A minibinder for a fungal beta-lactamase-like protein

We begin with a 63-residue minibinder that lays its first and third helices against a beta-lactamase-like protein from leotiomyceta.

The starting design: MTHKELLNLLRETVNNYPESFKGVKTIEEAFEAFKKVFKERGIEVTDRELLLMAKAYYYWYIA

The target, possibly one domain of a larger protein: MCFILEEENAMFTGDNILGHGTSAVEELGIYMSSLRAMESHNCTRGYPAHGDVIQDLPAKISAELAQKTRRERQVLQTLEKFKAEQKGRGRTKASSMTVRDLVTLMHGNELDEEVRKLALEPFIEEVLRKLAGDGRVAFELRGGEKKWFQV

In silico complex, binder last:
């Protein structure tokens, strides 16, 4: 929960908005909605529970939204290209892929396995869940694996 | 630390210490940024954990 000090155009942003790893705060859609709500208050500074004072809160929020939007676009573009390729081959039912396949298409196959498992697959799955909430992607279970596709 | 704990620490650090990552473009620069912040916070991490976080940062935020 954010607290606003109106005299200073300041927001106390807390820890739970900034990507603490509880399951309740890991939802990218909720995070981005919170950033847009923070934006609407026109505060100029942010005071997190610890760490740096955010001297230009609008710029920080804009950069955060842009970074997340960039990743959403990358995921969608990758799935769109794959779907189009499969449709061109008459293979519409084979238009889904695992998170691991998606990470490989986005970043190549030379990734350190530990980096892939630590960060990229969890990050990309978080993006996929947000896009599913938006109605842009869905998944199916095929061969015991979750496989994602563009809706 | 577990990978989940390292990922959570990574996200928290980047979000709460943005000035420390300003201009970071390489894995080596990310490594040094994390190292500096954790030293200031008194958080003990191994060099292997630092390198892992730096690589994760690079691929998620830079690449």

The binder's first helix runs from target L118 and F123 toward the target loop containing H50 and D52. Its third helix sets basic residues against target D112 and E114, and aromatic rings against target Q67, R71, L120 and F123. Every structure and binding effect here is computed, and none is measured. Each trial mutates the best design so far, which we call the parent sequence.

Trial 1. We change N to D at position 15, where the asparagine in the first helix touches target L18 and hydrogen bonds to its backbone. Predicted affinity increases, and the mutation is kept. The aspartate still touches L18, but loses that bond and puts a negative charge near target E64, so the contacts do not explain the gain.

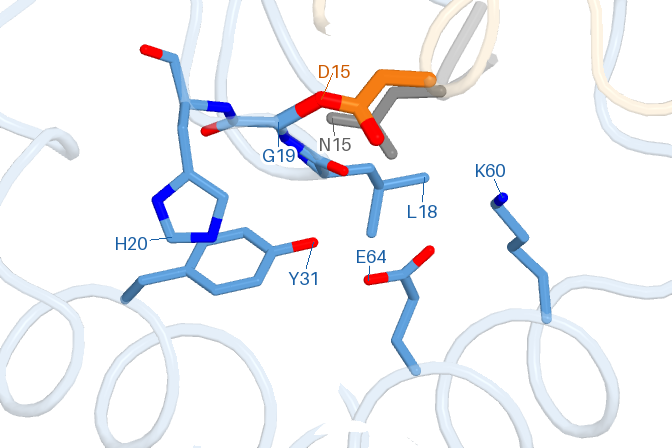
N to D at position 15, with the old side chain gray, the new one orange, and target residues including L18, G19 and E64 blue. Here and below, any dashes link polar atoms that lie close in one sampled model; the text counts only contacts that most of the models share.

Trial 2. Next is Y to F at position 17, a loop residue resting against target G51 and D52. Predicted binding is reduced, so tyrosine stays. Phenylalanine touches the same residues, which suggests that the hydroxyl contributes something these contacts do not reveal.

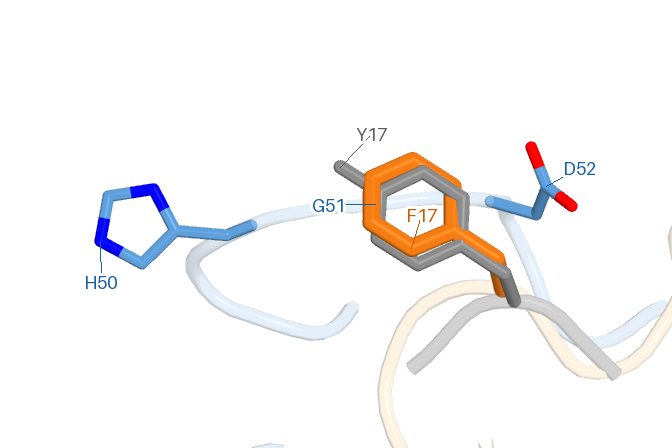
Y to F at position 17, beside target H50, G51 and D52.

Trial 3. In the first helix we try L to K at position 10, where leucine only grazes target F123. Predicted affinity falls sharply, and we keep leucine. Lysine lies against F123, while binder L7 and R11 lose their contact with that ring. A charge in this hydrophobic spot probably disturbs the neighboring packing.

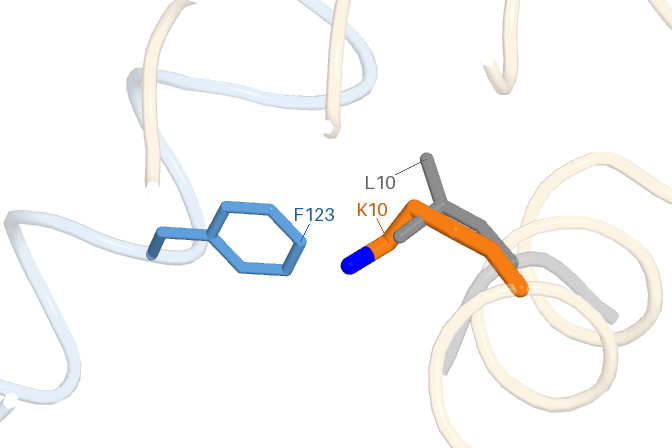
L to K at position 10, with target F123.

Trial 4. Two mutations come together in the third helix: R to K at position 48 and K to I at position 55. Binder R48 forms a salt bridge with target E114, while K55 pairs with target D112 and touches target V115. The variant is predicted to bind far worse and is dropped. Its placement on the target is too uncertain to describe. Losing the charge at 55 may matter, but we cannot separate the two effects.

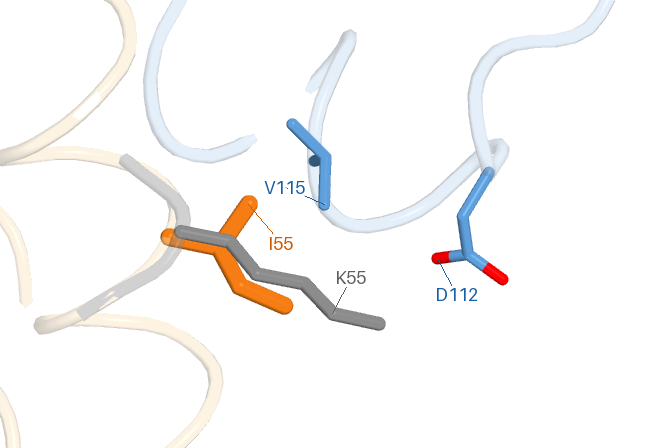
K to I at position 55, with target D112 and V115.

Trial 5. Consider N to H at position 16. The asparagine touches and hydrogen bonds to target H50, and its backbone bonds to that of target D52. Predicted affinity decreases, leaving the parent sequence in place. Histidine retains the backbone link and the H50 contact but loses the hydrogen bond to H50, so the amide seems the better polar partner.

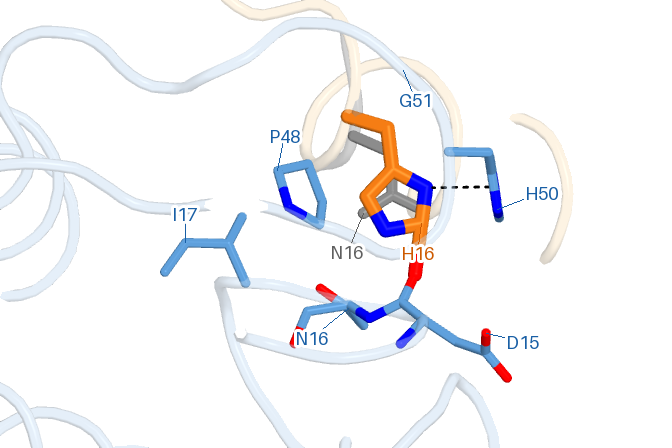
N to H at position 16, near target P48, H50 and G51.

Trial 6. Now we combine E to N at position 12 with N to D at position 16. Both original residues hydrogen bond to target H50. Predicted binding is reduced, and neither mutation is kept. N12 bonds instead to the backbone of target G21, while D16 hardly reaches the target. Loosening the hold on the H50 loop is a plausible cause, through either mutation or both.

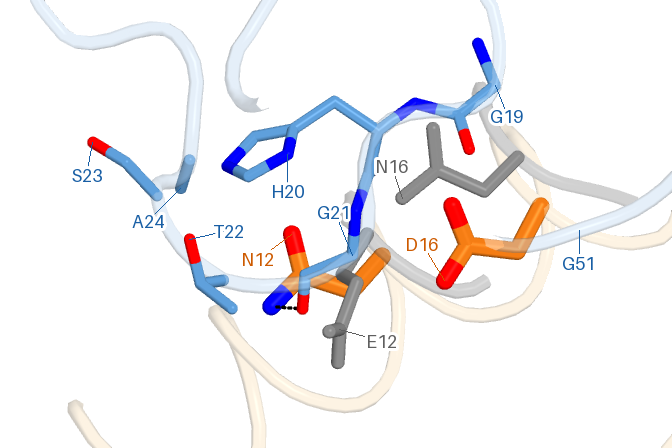
E to N at position 12 and N to D at position 16, near target H20, G21, T22 and G51.

Trial 7. We pair L to I at position 7 with R to K at position 11. The leucine meets target A119, P122 and F123; the arginine touches target H20 and F123 and forms a salt bridge with target E126. Predicted affinity falls, and both originals stay. The salt bridge survives and I7 reaches target L118, but the P122 and H20 contacts disappear. Side-chain shape appears to matter even when charge and hydrophobicity are preserved.

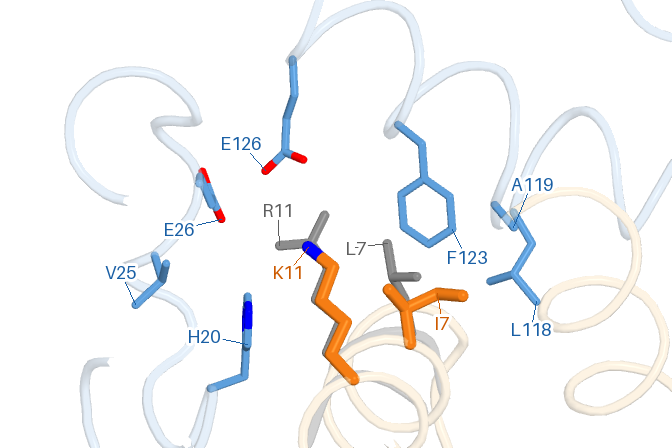
L to I at position 7 and R to K at position 11, with target H20, L118, F123 and E126.

Trial 8. Here the mutation is K to M at position 55, replacing the lysine that pairs with target D112 and touches target V115. The design is predicted to bind worse and is set aside. Methionine contacts both residues but cannot form the salt bridge. Although binder R48 now pairs with D112, that apparently does not replace a positive charge at 55.

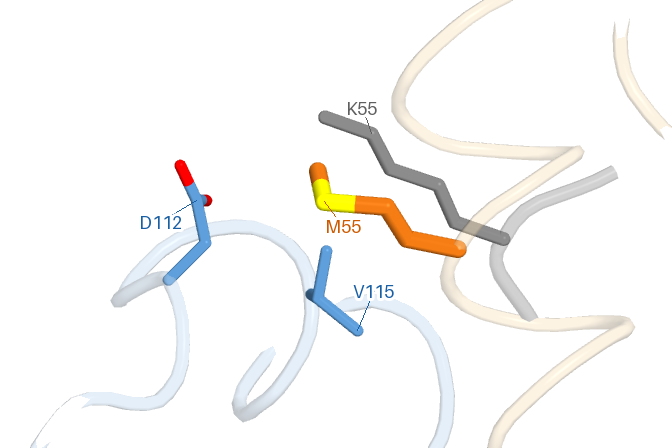
K to M at position 55, beside target D112 and V115.

Trial 9. At the binder's C terminus we change A to R at position 63, whose backbone hydrogen bonds to target R70. Predicted affinity rises, and arginine joins the parent sequence. It only brushes target R70 and R71, while binder R11 gains a hydrogen bond to the backbone of target V25. The local contacts offer no clear explanation.

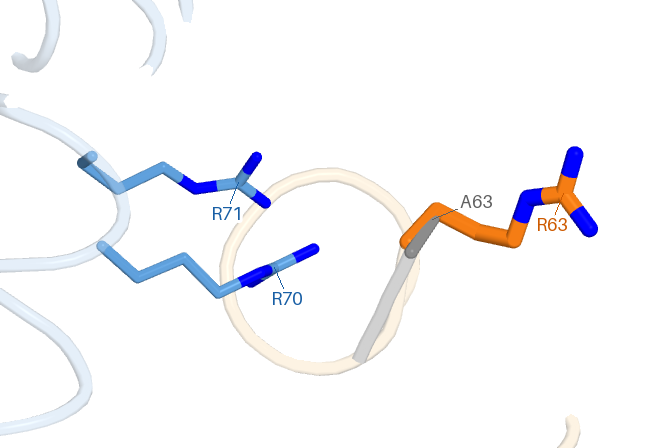
A to R at position 63, with target R70 and R71.

Trial 10. We take H to R at position 3 together with L to I at position 52. The histidine touches target E114 and L118, hydrogen bonding to E114, and the leucine sits against target E114, V115 and L118. Predicted binding is improved, and both mutations carry forward. R3 lies along target K117 and L118, I52 keeps the leucine's partners, and binder R11 loses its bond to target V25. The pair may fit this target helix more snugly, though neither can be credited alone.

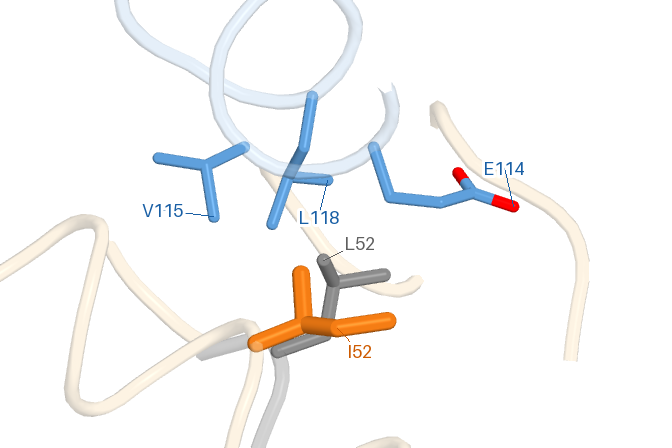
L to I at position 52, against target E114, V115 and L118.

Trial 11. In the loop after the first helix, we try E to N at position 19, where glutamate makes only marginal contact with target D52. Predicted binding is essentially unchanged, so glutamate remains. Asparagine hydrogen bonds to D52 through both backbone and side chain, while binder R63 loses a backbone bond to target R70 present in the parent sequence. The new bonds may do little more than replace bonds to water.

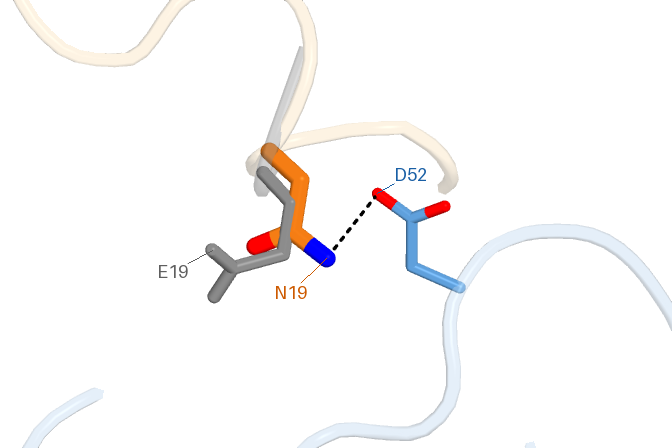
E to N at position 19, beside target D52.

Trial 12. The mutations are K to Q at position 4 and L to I at position 6. The lysine has no persistent target partner, and the leucine rests on target L118. Predicted affinity decreases, and we discard the pair. Q4 skims target E26, I6 still meets L118, and binder I52 loses contact with target V115. A packing shift could be responsible, but neither mutation is isolated.

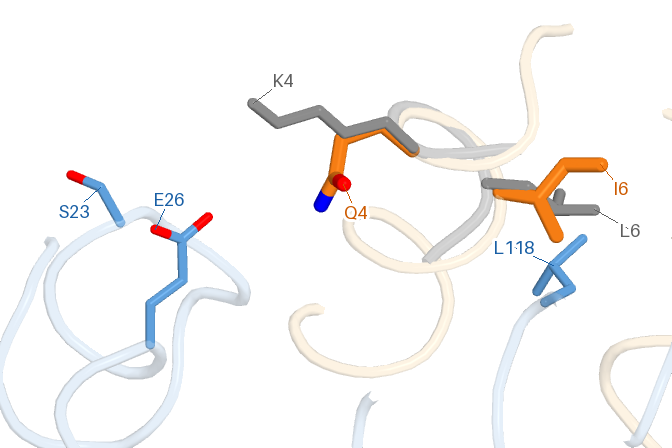
K to Q at position 4 and L to I at position 6, with target S23, E26 and L118.

Trial 13. We reverse a charge with K to E at position 22, a loop residue without lasting target contact. Predicted affinity falls, so lysine is retained. Glutamate also stays clear of the target, but binder D15, N16 and Y17 lose contacts with target L18, D52 and G51, respectively. The effect is probably indirect, perhaps through the shape of the binder's loop.

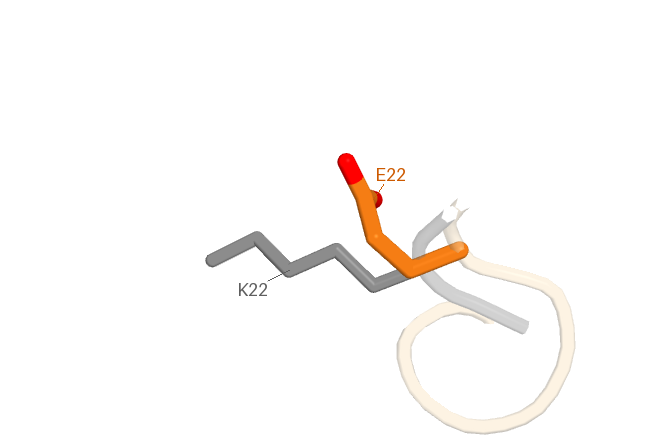
K to E at position 22, with no target residue near enough to draw.

Trial 14. Now take E to R at position 12, where glutamate hydrogen bonds to target H50. This variant is predicted to bind worse, and the parent sequence stands. Arginine finds no stable partner. Both replacements tried here lose the H50 bond, suggesting that glutamate has suitable reach and chemistry for it.

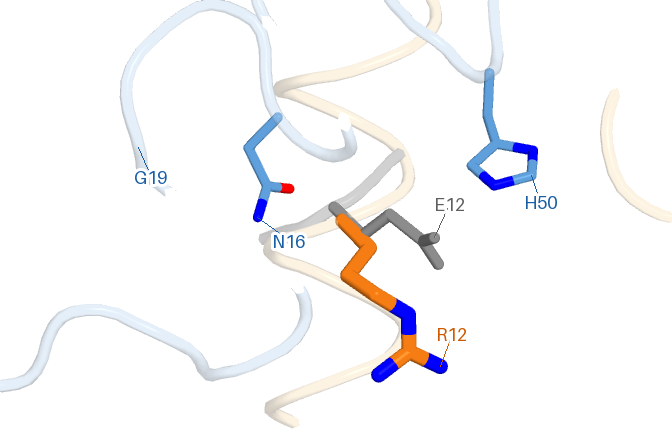
E to R at position 12, near target N16, G19 and H50.

Trial 15. We change W to Y at position 60. The tryptophan nestles against target R71, L120, F123, I124 and V127, and its backbone bonds to target Q67 and R71. Predicted binding is greatly reduced, and tryptophan stays. Tyrosine preserves the backbone bonds but loses L120, I124 and V127. Its smaller ring likely cannot cover this hydrophobic patch.

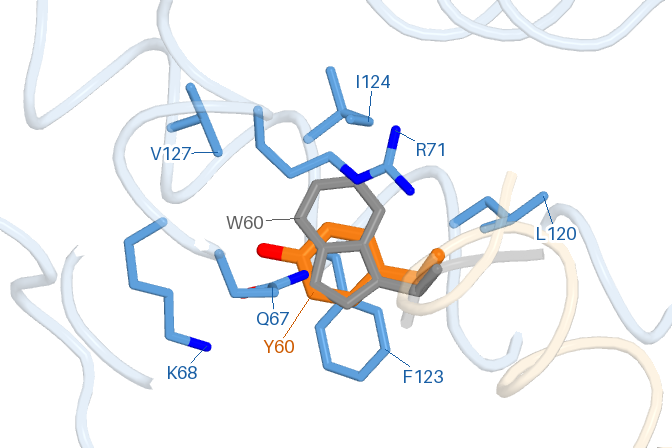
W to Y at position 60, among target R71, L120, F123, I124 and V127.

Trial 16. We try D to N at position 15, restoring the starting residue. The aspartate now touches target L18 and G19, bonds to the G19 backbone, and sits near target E64. Predicted affinity is about the same, and aspartate is kept. Asparagine makes only glancing contact with target Y31, K60 and E64. The advantage seen in trial 1 may therefore depend on the surrounding sequence.

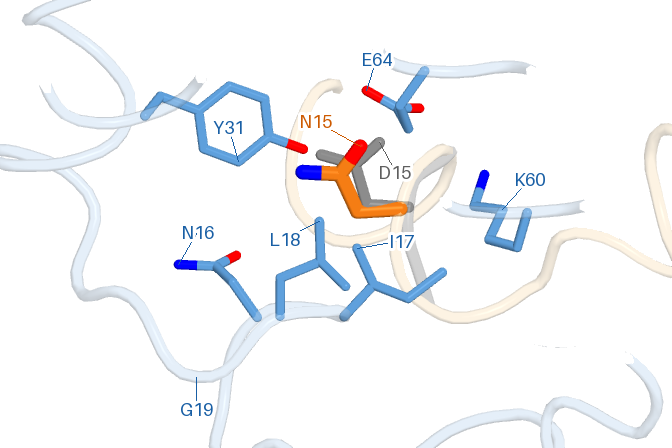
D to N at position 15, near target L18, G19, Y31, K60 and E64.

Trial 17. We shorten a side chain with E to A at position 19, where glutamate scarcely meets target D52. Predicted binding is roughly unchanged, and the parent sequence holds. The alanine backbone bonds to D52, while binder R63 loses its bond to target R70. With glutamate, asparagine and alanine faring alike, this side chain seems to matter little.

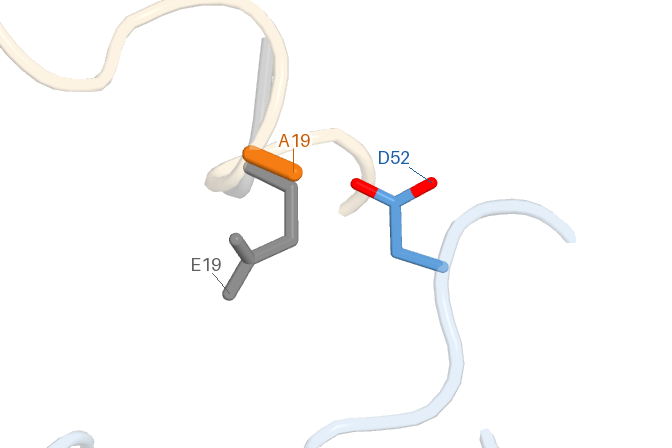
E to A at position 19, beside target D52.

The best design overall is predicted to bind far better than the start, and its interface is modelled with confidence. It carries H to R at position 3, N to D at position 15, L to I at position 52 and A to R at position 63.

Its sequence: MTRKELLNLLRETVDNYPESFKGVKTIEEAFEAFKKVFKERGIEVTDRELLIMAKAYYYWYIR

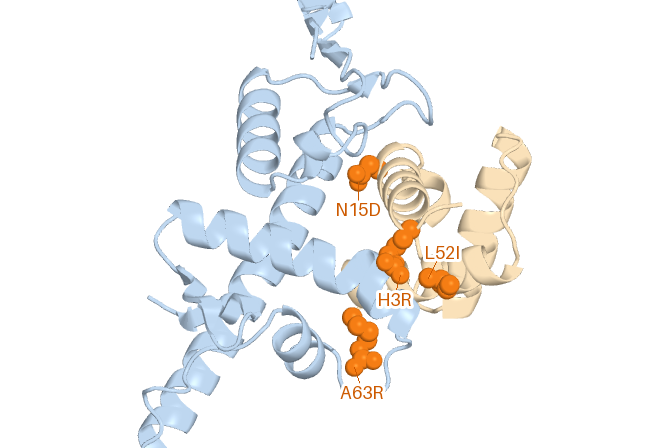
The final complex, with the target pale blue, the binder pale orange, and side chains that differ from the start as orange spheres.

So what does this target want? The predictions favor hydrophobic coverage around target F123, with a large tryptophan ring at binder position 60 and leucine at 10. Beside them, binder L7 and R11 are jointly preferred to their close substitutes. The predictions also favor specific polar partners: a positive lysine at 55 for target D112, glutamate at 12 for target H50, and asparagine at 16 and tyrosine at 17 along the same target loop.

Binder R3 and I52 are favored as a pair, and R63 for unclear reasons. Aspartate at 15 helps at first but is later matched by asparagine, and position 19 is tolerant. The predictions argue most strongly against shrinking the ring at 60, putting lysine at 10, or making the paired change at 48 and 55. They also discourage reversing the charge at 12, or at 22, even though that residue has no steady contact with the target.